# Shaping a minibinder against a DUF1841 family protein

The starting design is a helical minibinder of 91 residues, set against a DUF1841 family protein from Caldithrix abyssi.

Target sequence: MEYNPLVAPHPEEWLELDEMERNTLVREYHERAGVKLPDQTMHATFHVIVENQLAEGLPDVVEALERLQNEGLDRHEAIHAIGSVLLEHIWKTVHAPDEFTETESYLKALRKLTKKSWLKKMKK

Starting design: QKSIARILRNLRRQFRRFIARAGDDLFFYAFFNIYLIFAFIIDRILRLLSDEEVYRRLFGDRDDDDDDDDEDDEAFERLYDEIFKAVFIPQ

A model of the two together, with the target as the first chain:
């Protein structure tokens, strides 16, 4: 299969790949698209985690993707926005007191995620 | 360099705690992906802190023997900003 972030992969085909294969497909897309990123593997890792959650049908992730696209982001940028919430959650887990490490915190942040809040992060 | 060593110890401690809780975690990422993320964060911190120009930019020109713990929170926030840029900001 070939990965294109603008078109959801078939869940069954995606979930049958191992994680390294998924990462390779995402990196190959960004190479074909000519996107220059400081760390292609880590960027791809966030793509993979978000696509895994979408393929499993996690309600808060699916709803966040739909909301972001309804607000005007394409699917690729919406994946980035969701991935940025995941990064922030992991970082809080690394730094914060014990009560900040719950998965519900990640899901709660996804419910608040909007195009506006994402574009604000990108403008910093 | 004492505050740098303490930051790294805290990161390793939190990584172990996060892994211990990853059983039915709703992240639904394989252990492989979370391992890659933590390894990446540690590697970027080590690279940033070993470059004297970057070190001075992030922490100023303070004495390496400075044991002020309050500065760790500011340095930690600046490191987050660098990591965010490395992952999501195109060149």

The binder's first helix lies against target T93 and V94. A loop leads into its second helix, which covers target M42, T45 and I49. Its fourth helix runs past target W91 and places binder F88 among target F46, H80, G83, S84 and L87.

All structures here are predictions, and every change in binding is computed rather than measured. Each candidate makes replacements in the binder and is compared with the running best, initially the starting design.

## The fourth helix and its neighbours

What follows from F18Q/F88L? Binder F18 rests on target T93, and F88 occupies the pocket beside target F46 and H80.

Result: The modelled interaction gets much weaker, and no reliable pose emerges. Losing either aromatic ring could be responsible.

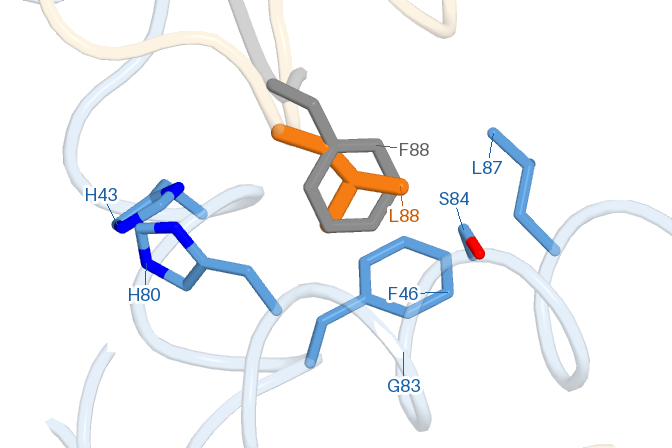
F88L beside target F46, H80 and L87, with the old side chain gray, the new one orange and target residues blue. These views use one predicted model apiece and draw its polar contacts as dashes; the description keeps to bonds found in a majority of the models.

How does F76T/Y80R fare? Binder F76 touches target W91, V94 and H95, while Y80 touches target L87, E88 and W91.

Result: Again the modelled interaction is far weaker, with no dependable pose. Two polar side chains probably cover W91 less well than two rings.

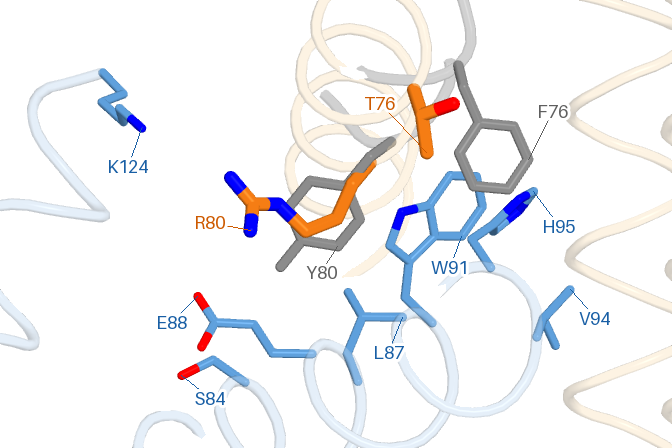
F76T and Y80R with target L87, E88, W91 and H95.

What does L36V/I37M/F88I do? Binder L36 grazes target M42 and T45, I37 lies against target M42, T45, F46 and I90, and F88 sits in its pocket.

Result: The modelled interaction weakens sharply, and the binder cannot be placed with confidence. All three positions stay hydrophobic, so shape may matter as well as greasiness.

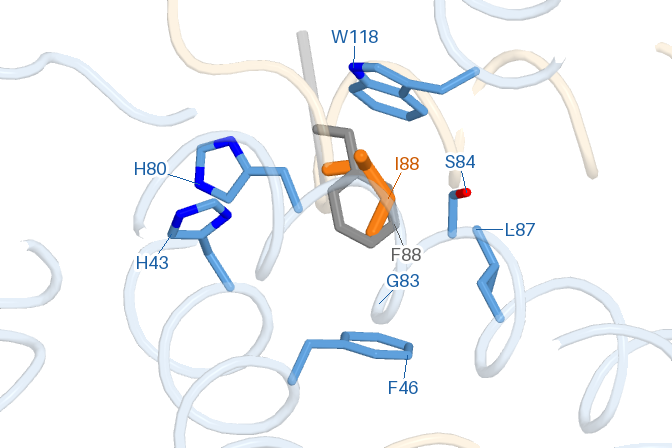
F88I with target F46, H80, G83 and L87.

## Along the first and second helices

What happens with N33Y/D73Y/P90W? Binder N33 hydrogen-bonds to target E19 and touches T45 and I49. Binder D73 hydrogen-bonds to target H95, and P90 meets target L37.

Result: The modelled interaction gets weaker. On the target, Y33 bonds to the E19 backbone and reaches V48, Y73 only leans on H95, and W90 moves to V35 and H80. The added bulk may not repay the original contacts it displaces.

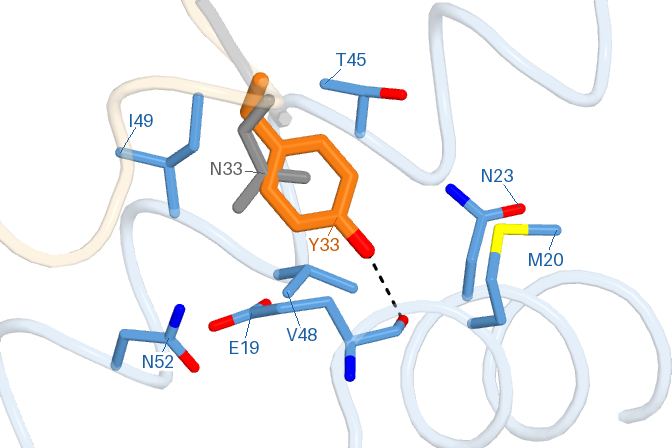
N33Y with target E19, T45, V48 and I49.

What is the effect of Q14H? Binder Q14 lies against target T93 and V94.

Result: The modelled interaction stays about the same. H14 keeps only T93, suggesting that this position's contact with V94 matters little.

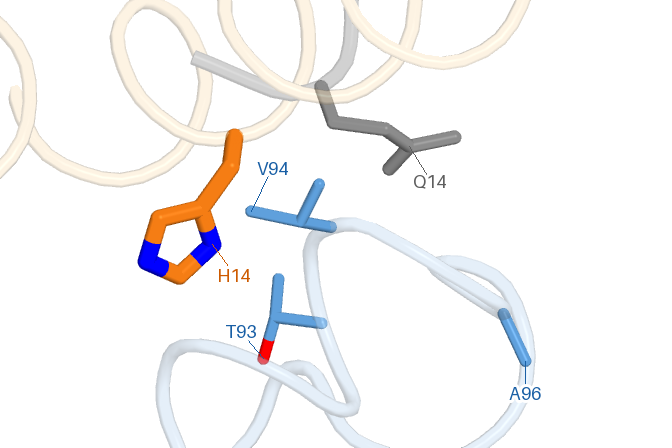
Q14H with target T93, V94 and A96.

Where does R17I/F76N lead? Binder R17 forms a salt bridge with target D98, and F76 covers target W91, V94 and H95.

Result: This candidate's modelled interaction is weaker. I17 trades the bridge for contact with target F100, while N76 hydrogen-bonds to H95 but leaves W91 and V94. Lost hydrophobic cover is a plausible cause, though the replacements are not separated.

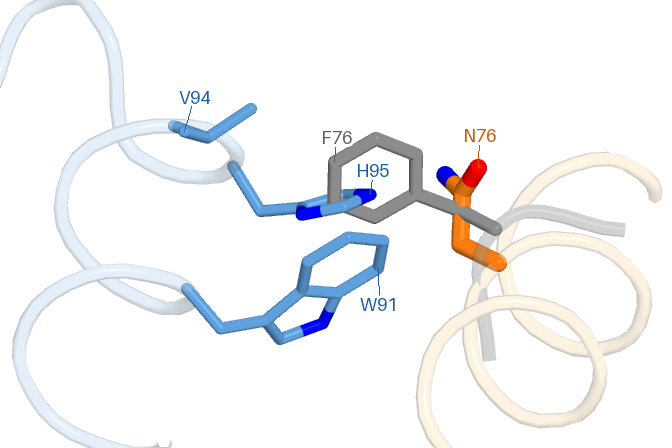
F76N with target W91, V94 and H95.

How does I34Y/I37E compare? Binder I34 has no lasting target contact, whereas I37 sits on the patch around target F46 and I90.

Result: The modelled interaction weakens, and the pose shifts. Y34 reaches target I49, N52 and Q53, but E37 leaves F46 and I90 and ends up near target E19. Like-charge repulsion and lost packing probably outweigh the new contacts.

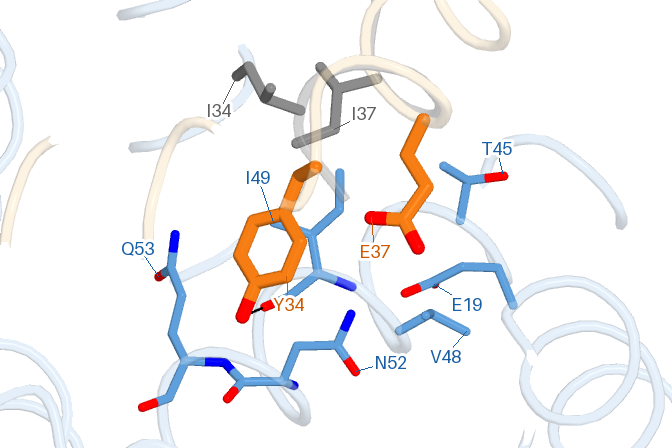
I34Y and I37E with target E19, T45, I49 and Q53, the old binder overlaid on the new pose.

## The pocket and the patch around target M42

What does F88H do alone? Binder F88 contacts target F46, H80, G83, S84 and L87.

Result: The modelled interaction is weaker, with no trustworthy pose. This isolates position 88, where histidine's smaller, more polar ring seems a poor substitute.

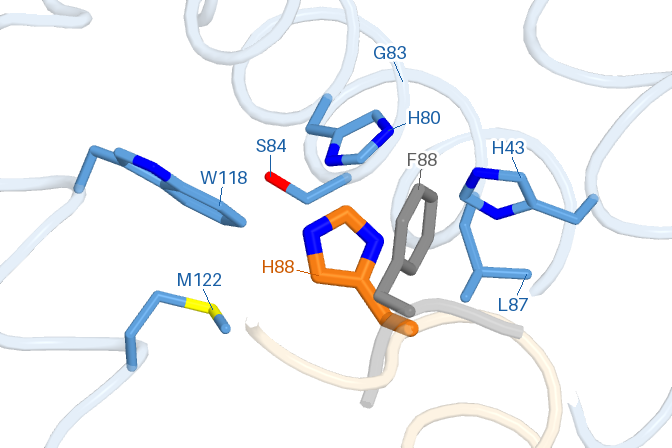
F88H with target H80, G83, S84 and L87.

What comes of Q14K/R44L/F76M? Binder Q14 touches target T93 and V94, R44 pairs with target D39, and F76 covers target W91, V94 and H95.

Result: Little changes in the strength of the modelled interaction. K14 reaches target P97 and the H95 backbone, L44 loses contact, and M76 keeps W91 and H95. Methionine may be hydrophobic enough to stand in for the ring, and the D39 salt bridge looks dispensable in this combination.

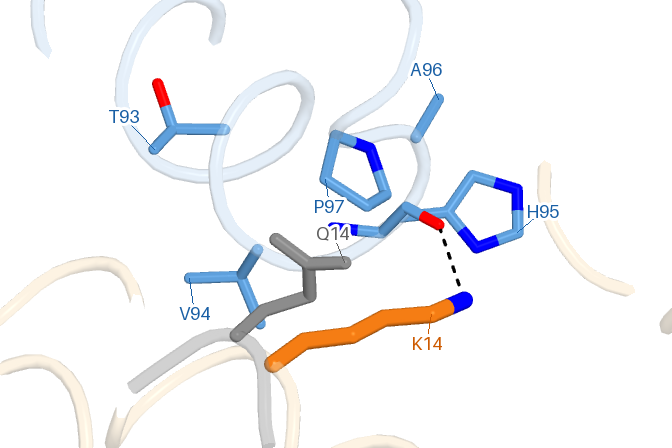
Q14K with target V94, H95 and P97.

How does the interface respond to F40Q? Binder F40 rests on target D39 and M42.

Result: The modelled interaction gets stronger, and this candidate becomes the running best. Q40 keeps M42, adds target T41 and hydrogen-bonds to target T45, while binder R44 gains a bond to the target P38 backbone. An amide likely suits this partly polar surface because it can both pack and bond.

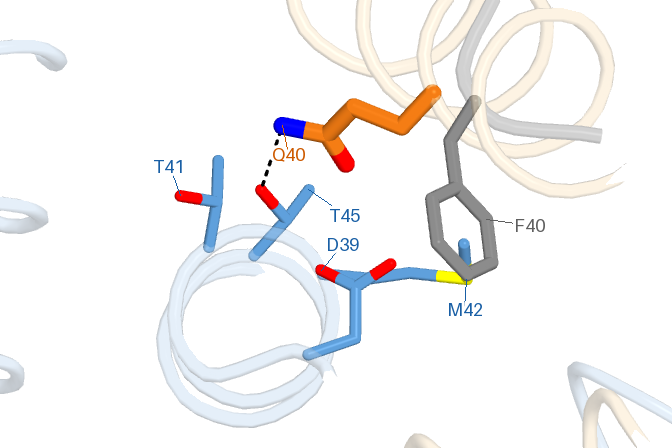
F40Q with target D39, T41, M42 and T45.

What does Q14K/N33E/Y80Q bring? Binder Q14 now touches target T93, V94 and P97, N33 touches target I49, and Y80 spans target L87, E88 and W91.

Result: A weaker modelled interaction. K14 keeps only V94, and E33 bonds to target N52 but lies near the like-charged target E19. Q80 bonds to W91 while giving up L87 and E88. Repulsion and reduced packing may both contribute.

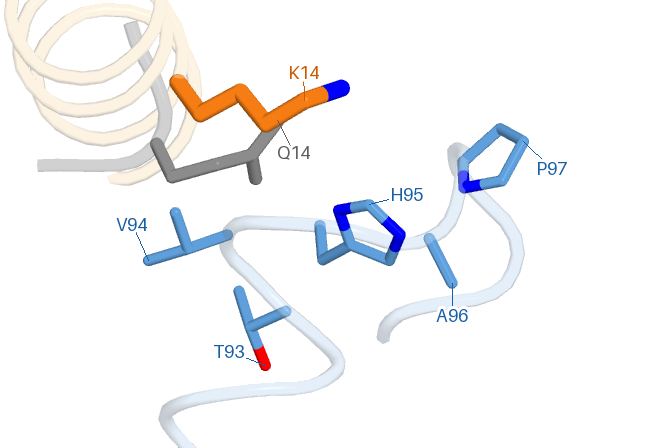
Q14K with target T93, V94 and P97.

How does I41L/F88Y/I89M turn out? Binder I41 contacts target M42, F88 holds the pocket, and I89 contacts target M122.

Result: The modelled interaction strengthens, making this the running best. L41 and M89 keep the same partners. Y88 leaves F46 and L87, reaches target H43 and W118, and hydrogen-bonds to the backbone of target G83 and S84. A full-sized ring with a hydroxyl is an attractive explanation, but no candidate isolates it.

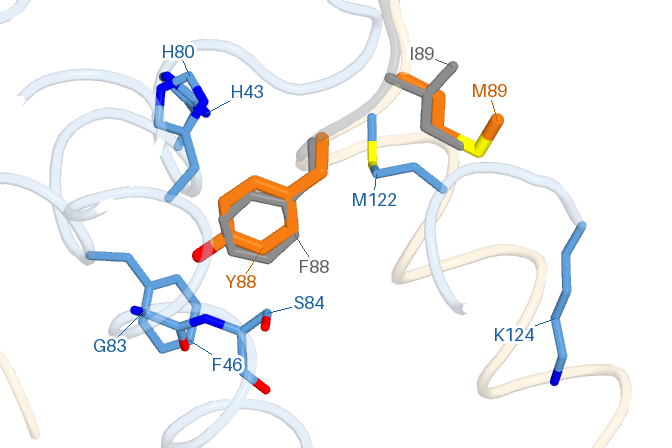
F88Y and I89M with target H43, G83, S84 and M122.

## The loop and the interface edges

What happens under R13Y/L26K/A86L? Binder R13 touches target P97 and pairs with D98, L26 touches target L58, and A86 shares a backbone hydrogen bond with target D39.

Result: The modelled interaction gets weaker. Y13 keeps P97 without the salt bridge, K26 loses contact, and L86 retains the backbone bond. The losses at D98 and L58 may account for the decline.

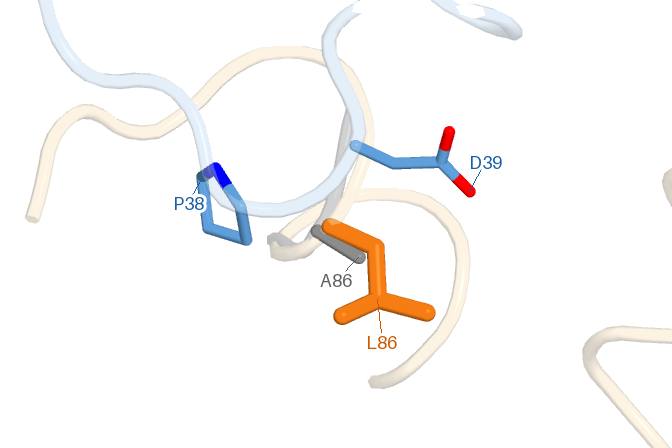
A86L with target P38 and D39.

What does A30G change? Binder A30 has no persistent target contact at this stage.

Result: The modelled interaction holds roughly level, and the running best stays. G30 makes no lasting contact either, so the methyl group seems to contribute little here.

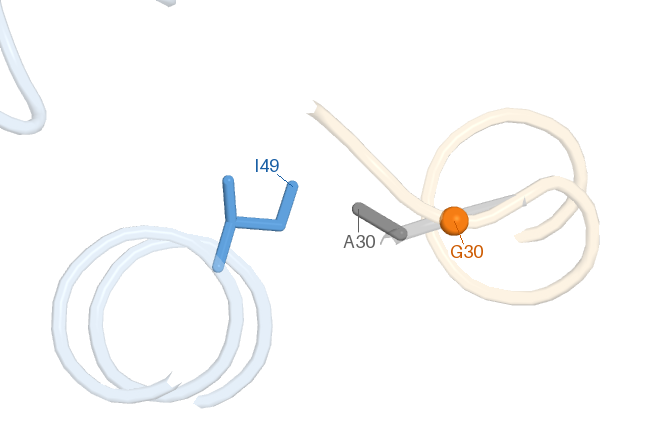
A30G near target I49.

How about Q14F/R44H? Binder Q14 touches target T93 and V94 and bonds to the P97 backbone. Binder R44 pairs with target D39, touches M42 and bonds to the P38 backbone.

Result: The modelled interaction comes out weaker. F14 keeps only T93, and H44 holds D39 and M42 without the salt bridge or backbone bond. Earlier replacements at both positions were tolerated, so these losses are an uncertain explanation.

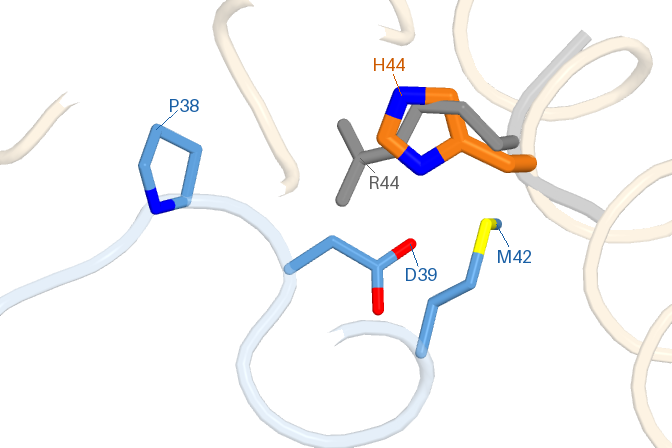
R44H with target P38, D39 and M42.

What follows from F28Y/Y29L? Neither binder F28 nor Y29 touches the target consistently in the running best.

Result: The modelled interaction is stronger, and the pair is carried forward. Y28 lies against target E56 and L58, L29 meets target I49, and the binder F27 backbone bonds to target Q53. Together the replacements appear to seat the loop better, although binder D25 lets go of target T103.

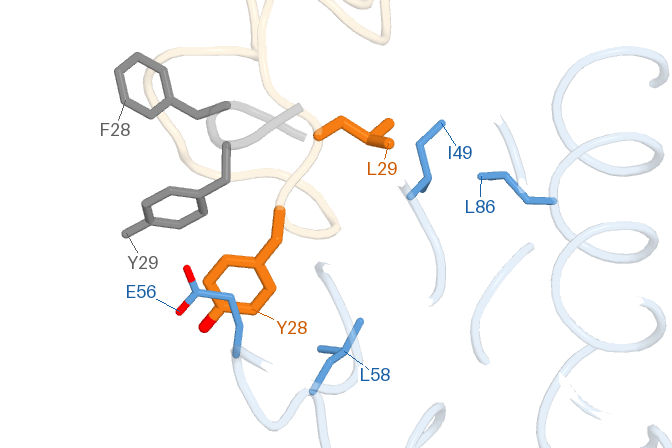
F28Y and Y29L with target I49, E56 and L58, the old binder overlaid on the new pose.

What does F27L/Y28G/L36E do? Binder F27 touches target E102, T103 and Y106 and bonds to Q53. Binder Y28 rests on target E56 and L58, and L36 on target T45.

Result: The modelled interaction weakens. L27 and E36 have no lasting partners, and G28 only brushes L58. Removing both rings probably loosens the loop, and the new charge may add to the cost.

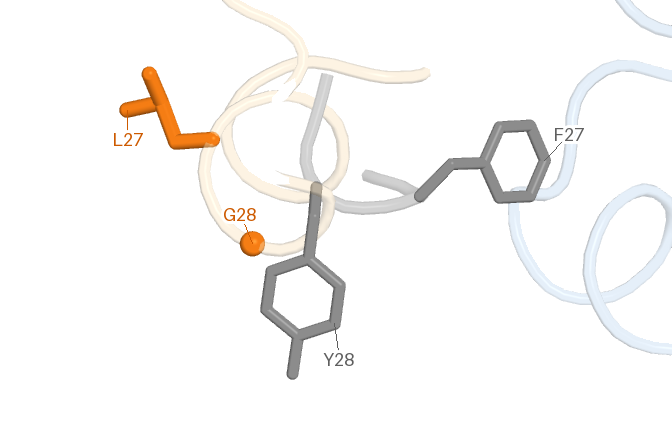
F27L and Y28G, with the old binder overlaid on the new pose and no target residue close enough to draw.

## What this target asks of a binder

The best design overall carries F28Y/Y29L/F40Q/I41L/F88Y/I89M. Its interface is confidently predicted, and its modelled interaction is much stronger than at the start.

Final design: QKSIARILRNLRRQFRRFIARAGDDLFYLAFFNIYLIFAQLIDRILRLLSDEEVYRRLFGDRDDDDDDDDEDDEAFERLYDEIFKAVYMPQ

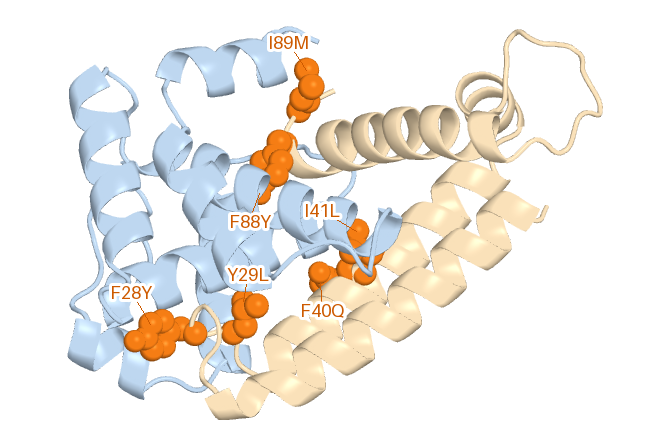
The final complex, with the target pale blue, the binder pale orange and side chains that differ from the start shown as orange spheres.

The predictions favor phenylalanine or tyrosine at binder position 88, beside target H80, G83 and S84, and glutamine at 40, where it can bond to target T45. These positions have the most direct evidence, since each was changed alone.

Combined replacements point to isoleucine at binder 37 against target F46 and I90, and to phenylalanine or methionine at 76 and tyrosine at 80 over target W91. In the loop, the predictions favor rings at 27 and 28, with leucine at 29 against target I49. Binder positions 14 and 30 allow some variation.

The predictions argue against smaller side chains at binder 88, short polar ones at 76, and acidic ones at 33 or 37 near target E19. Polar groups seem most useful where they add a hydrogen bond while leaving the hydrophobic surface covered.